# Side-chain swaps in a minibinder against a DUF721 domain-containing protein

The target was a DUF721 domain-containing protein.

Target sequence: MSRTNDKTLKEALEQMLKAYKLKNKYDETFAVSSWEEVVGKAVANRTKEIYISNKKLFVRIESSVVKNQLVIMRSQILQSLNEKAGAIVVEEIVFL

Starting minibinder: PSASERLSAIGERARRNAGNLRILEESALQVIAIVLREPISQEESRQAVRVLYRIAKAAGDGLLPLKEFFEKNAGTFAEEIAEALQ

The predicted pose of the binder on its target:
Amino acid sequence: MSRTNDKTLKEALEQMLKAYKLKNKYDETFAVSSWEEVVGKAVANRTKEIYISNKKLFVRIESSVVKNQLVIMRSQILQSLNEKAGAIVVEEIVFL
Amino acid sequence: PSASERLSAIGERARRNAGNLRILEESALQVIAIVLREPISQEESRQAVRVLYRIAKAAGDGLLPLKEFFEKNAGTFAEEIAEALQ
């Protein structure tokens, strides 16, 4: 049966992502959407801008205390984001 | 929350924001992430197709890969597409 089972839908979606070269965009989008889960609600609420470009995570944080905390935790944050993405999508954090 | 509950919430957000392509794209990618990264039941897979189809209809040419996905796979998902139109 080719209707509506988990494997059939998965295969079709994977083909779409490959055909339109969307794998990287998908991985980056998922990583950014995981920000709150990785850093917690308090930090996420103070994040005013976040995006990935050229394996750099750009974040705008309006609190010096929170920014310093993120600098200290930088390696752990990057590792967690890449684990959520299932690929290496970020190699450094740039504070805007 | 279950995959079914999360899929329902994504579908509701997309429906409420049908004129906002950024939200529709985020919603589609969230459904795709559930399908690709989690074990889901056959019924949750069918639900995912219905949600994706409603997003595709709302977005039209604004999400061309998703529009073409359903054009290519219309036969495979015919029942889910019919259910999504109800």

All structures and binding outcomes here are computed predictions, with no affinity measurements behind them.

1. The first variant combined R37I and I40V and ranked lower than the starting design, which remained the template. Binder R37, in helix 2, had lain against target Y26, F30 and A85, hydrogen-bonding to Y26 and the backbone of K84 and A85. Loop residue I40 had only grazed target D6. The variant could not be placed reliably. Isoleucine cannot make arginine's side-chain hydrogen bonds, a plausible cost, although the swaps were not separated.

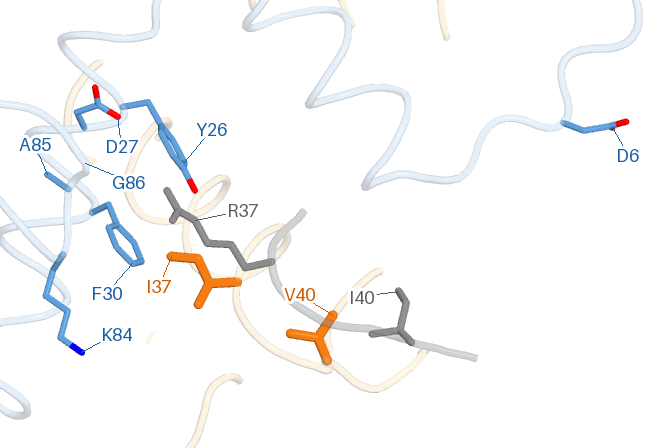
R37I and I40V near target D6, Y26, F30, K84 and A85, with old side chains gray, new ones orange and target residues blue. Throughout, dashed lines are the polar contacts of just the one model drawn; only those that persist from model to model count as bonds in the text.

2. P65V, in helix 4, was predicted to be damaging. The proline had rested against target M16, Y20 and L22, and with valine the binding arrangement became uncertain. Both residues are small and nonpolar, so the difference may lie in shape or backbone preference.

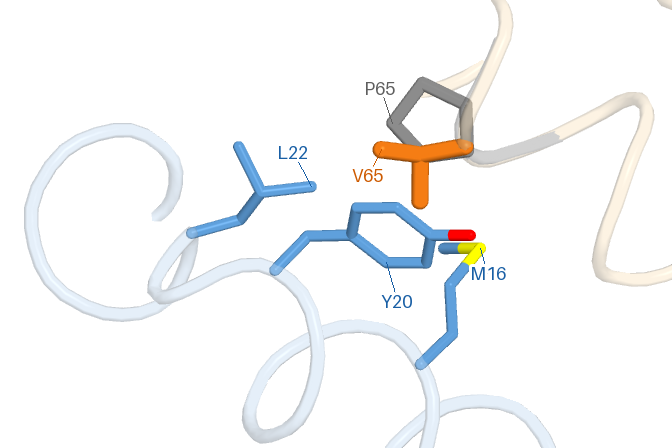
P65V laid onto the template's pose, beside target M16, Y20 and L22.

3. The helix 2 swap E25D was predicted to be tolerated, ranking about level with the template. The shorter acid kept the salt bridge to target K25, and binder L29 gained contact with the same lysine. Either acid apparently sufficed, and the template stayed unchanged.

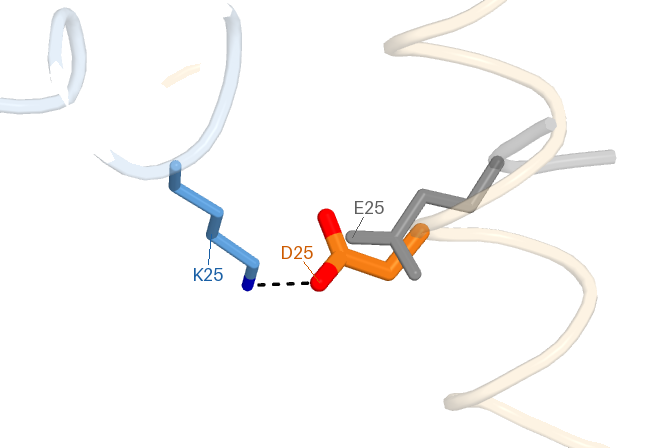
E25D beside target K25.

4. Together, A33M and S45P left predicted affinity about the same and were not adopted. In helix 2, methionine retained alanine's contacts with target Y26 and F30 and reached S33. In helix 3, proline kept serine's contact with target D6 and added N5. Binder L29 gained target K25, but binder R37 lost its hydrogen bonds to the K84 and A85 backbone, so gains and losses may have cancelled.

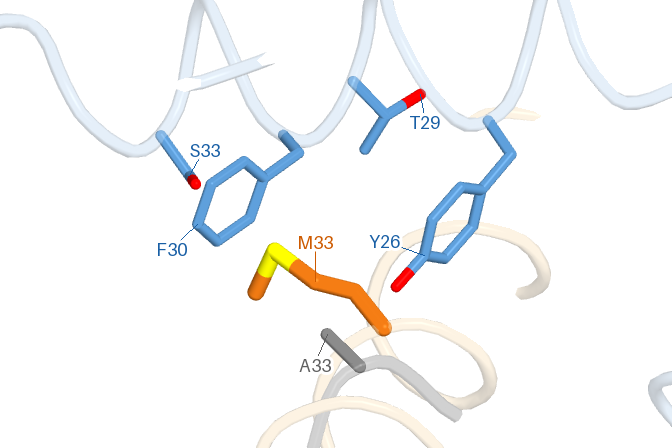
A33M among target Y26, T29, F30 and S33.

5. With I32T and P65F, predicted affinity was far higher, and this variant became the template. T32, in helix 2, kept isoleucine's contacts with target L13 and Y26 and added L17, while binder L29 picked up target K25. F65 met the same target residues as proline: M16, Y20 and L22. A broad aromatic ring could cover that hydrophobic patch more fully than proline or valine, but neither swap can be credited alone.

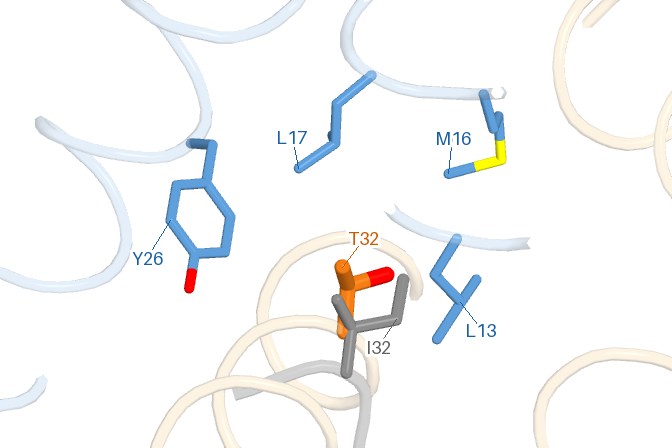
I32T among target L13, M16, L17 and Y26.

6. A variant carrying T32I and Q42P scored below the new template. The restored isoleucine touched target L13 and Y26 but not L17. Binder Q42, in helix 3, had hydrogen-bonded to the backbone of target T4, whereas proline made no lasting contact. Either loss could have mattered.

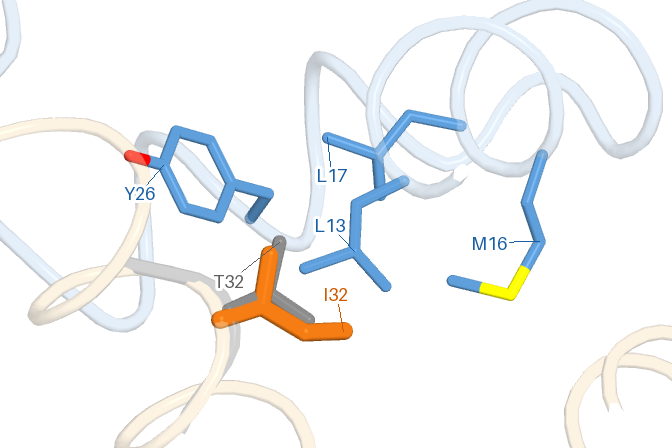
T32I beside target L13, M16, L17 and Y26.

7. Pairing R37M with F69K gave a far lower rank. Binder R37 had touched target Y26 and F30 and hydrogen-bonded to the K84 backbone, while F69, in helix 4, had covered target A12, L13 and M16. No dependable model of the complex emerged. Methionine removed a hydrogen-bonding group and lysine brought charge to a nonpolar surface, both likely liabilities.

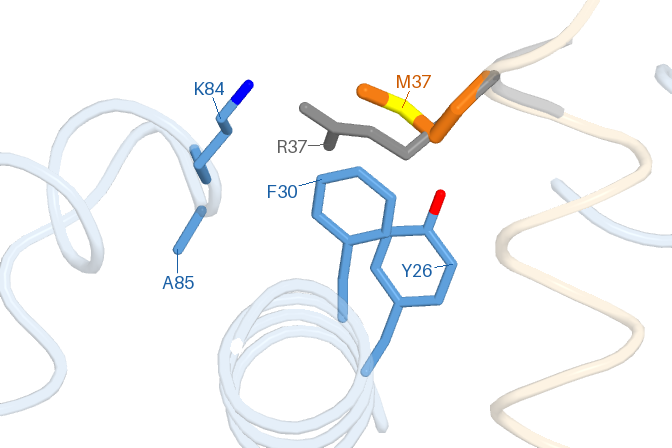
R37M laid onto the template's pose, near target Y26, F30, K84 and A85.

8. The helix 3 swaps S45Y and V49D were predicted to be severely damaging. Serine had only brushed target T4, N5, D6 and L9, and valine had sat against L9. The variant's position on the target was unresolved. Tyrosine may have crowded the site, and aspartate is a poor partner for leucine because burying its charge is costly.

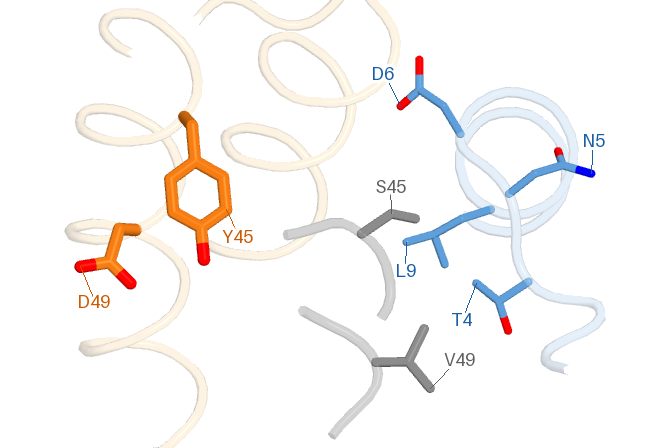
S45Y and V49D laid onto the template's pose, near target T4, N5, D6 and L9.

9. Predicted affinity was lower for T32I combined with L36I, both in helix 2. This time I32 kept all of threonine's target partners, L13, L17 and Y26. I36 likewise retained leucine's contacts with target K10, E14 and Y26, and added a backbone hydrogen bond to K10. The contacts did not explain the decline. Both variants restoring I32 ranked lower, hinting at a preference for threonine, but each carried a second swap.

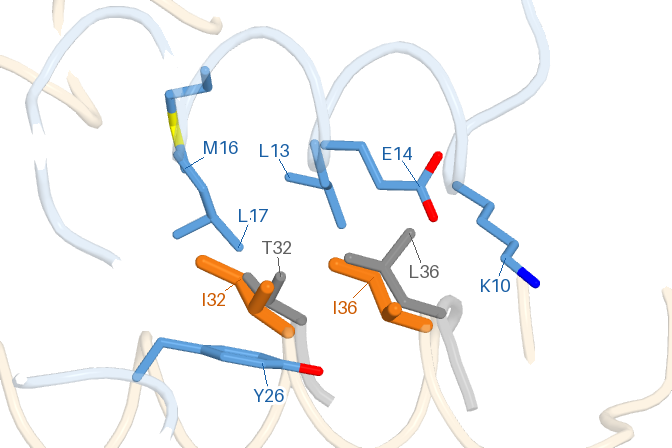
T32I and L36I among target K10, L13, E14, M16, L17 and Y26.

10. Q30L, in helix 2, was predicted to be advantageous and was carried into the template. Glutamine and leucine both contacted target T29, so the gain came without a new partner. Leucine may have suited the threonine's methyl group better, or stabilized the binder helix.

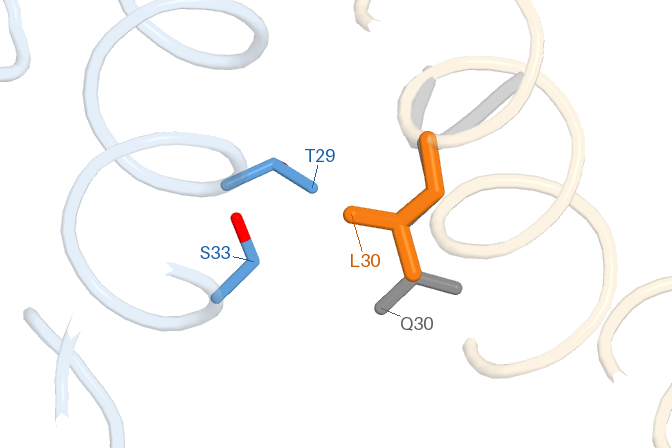
Q30L near target T29 and S33.

11. The variant with L29Y and V35L, both in helix 2, scored far below the template. Tyrosine kept leucine's contacts with target K25, Y26 and T29 and added L22. At position 35, however, valine had touched target L9, K10 and L13, and leucine retained only L13. Binder T32 also lost target L17, and binder L36 lost Y26. The larger side chains may have unseated the helix.

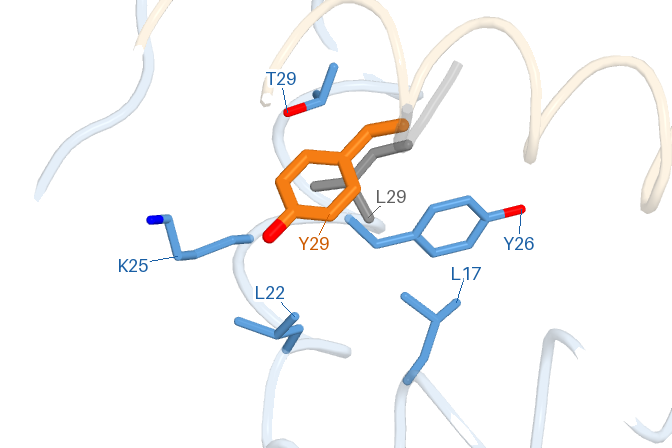
L29Y among target L17, L22, K25, Y26 and T29.

12. On its own, A33D lowered predicted affinity sharply. Aspartate still lay against target Y26 and F30, but binder L29 lost contact with Y26. A carboxylate beside these aromatic rings probably shed water without gaining a compensating partner.

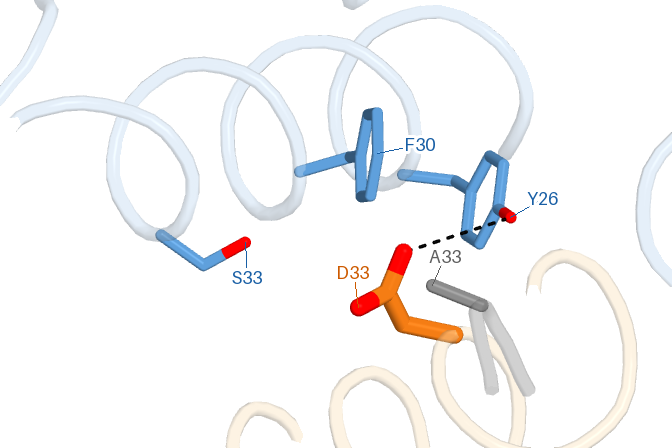
A33D beside target Y26, F30 and S33.

13. I40L together with F69H ranked higher and gave the next template. Where I40 had hardly reached target D6, L40 formed a backbone hydrogen bond to it. H69 preserved phenylalanine's contacts with target A12, L13 and M16; unlike lysine, histidine offers a flat, usually neutral ring. Binder V35 and E38 gained backbone hydrogen bonds to target K10, and binder S45 gained contact with N5, although binder R37 lost a salt bridge to target D27. The loop may have settled more closely, but which swap was responsible was not established.

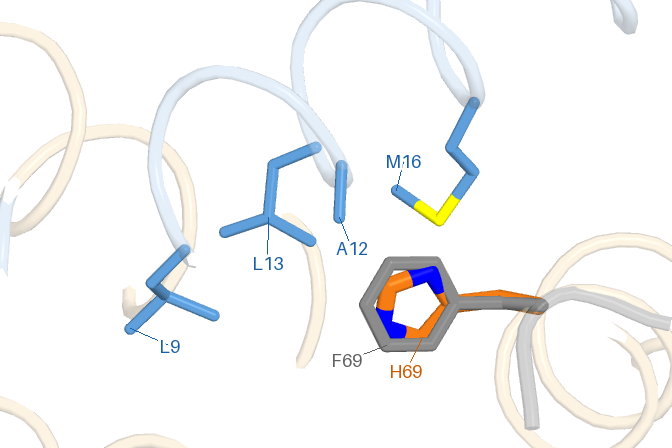
F69H beside target L9, A12, L13 and M16.

14. Introducing V35T and E38P was predicted to be strongly damaging. Binder V35 had contacted target L9, K10 and L13, and both it and loop residue E38 had made backbone hydrogen bonds to K10. The variant could not be positioned with confidence. Threonine added polarity beside two leucines, and proline may have distorted the loop that held the lysine.

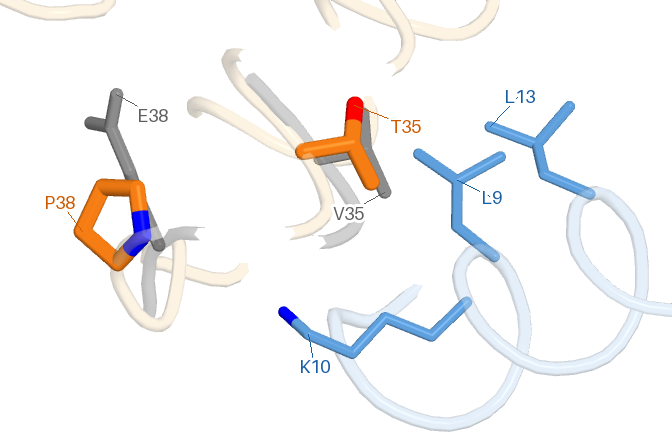
V35T and E38P laid onto the template's pose, near target L9, K10 and L13.

15. L30Y with L36E ranked far lower. Binder L30 had touched target T29, and L36 had lain against K10, E14 and Y26. The modelled arrangement became unreliable. Although glutamate might pair with target K10, it replaced a hydrophobic contact and risked repulsion from E14. Tyrosine's bulk may also have contributed.

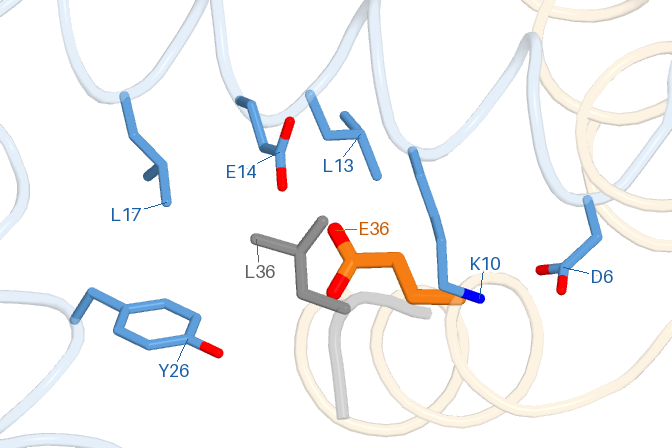
L36E laid onto the template's pose, among target D6, K10, L13, E14, L17 and Y26.

16. For A33L, predicted affinity was far lower. Alanine had contacted target Y26, and the leucine variant yielded no trustworthy placement. Size alone was an unlikely explanation, since methionine had been tolerated here in an earlier template alongside S45P. Leucine's branched shape may fit less readily than methionine's flexible chain.

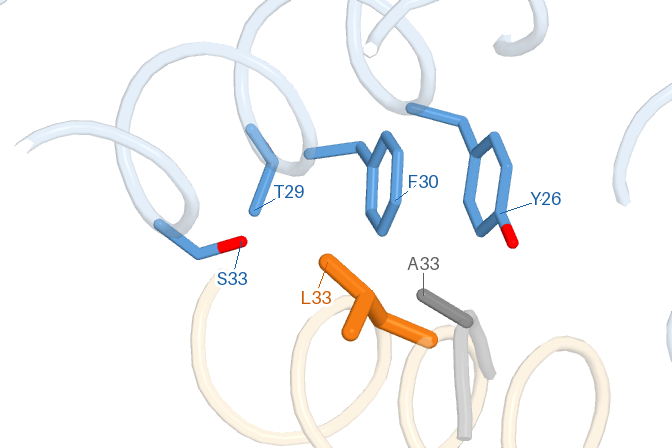
A33L near target Y26, T29, F30 and S33.

The best design was variant 13, carrying Q30L, I32T, I40L, P65F and F69H. It ranked far above the starting design, with a confidently predicted interface.

Final sequence: PSASERLSAIGERARRNAGNLRILEESALLVTAIVLREPLSQEESRQAVRVLYRIAKAAGDGLLFLKEHFEKNAGTFAEEIAEALQ

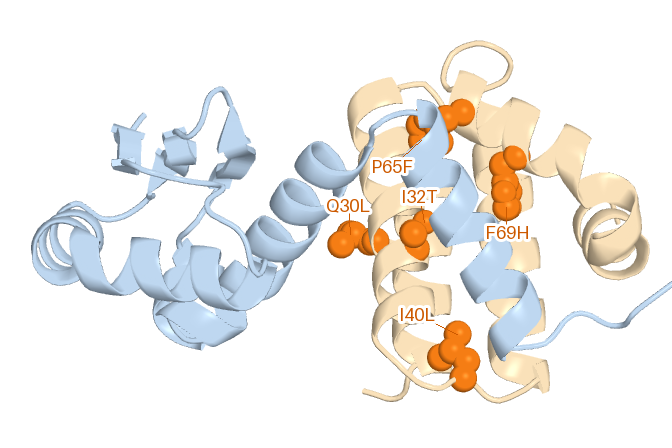
The final complex, with the target pale blue, the binder pale orange and side chains that differ from the start as orange spheres.

Overall, the predictions favored uncharged side chains over the target's hydrophobic surface. In binder helix 2, these were leucines at 29, 30 and 36, threonine at 32, alanine at 33 and valine at 35, together covering target L9, L13, L17, Y26 and T29. In helices 3 and 4, they favored V49 against target L9 and rings at 65 and 69 over target A12, L13, M16, Y20 and L22. Of these choices, only L30 and A33 were supported by single swaps.

Around this core, the preferred models had an acid at binder position 25 for target K25, arginine at 37 for the target's K84 backbone, and glutamine at 42 for its T4 backbone. The binder backbone at 35, 38 and 40 bonded to target K10 and D6. The predictions argued against aspartate or leucine at 33 and valine at 65. Less certainly, because the swaps were paired, they disfavored charge at 36, 49 or 69, extra bulk at 29, 35 or 45, proline at 38 or 42, and loss of R37.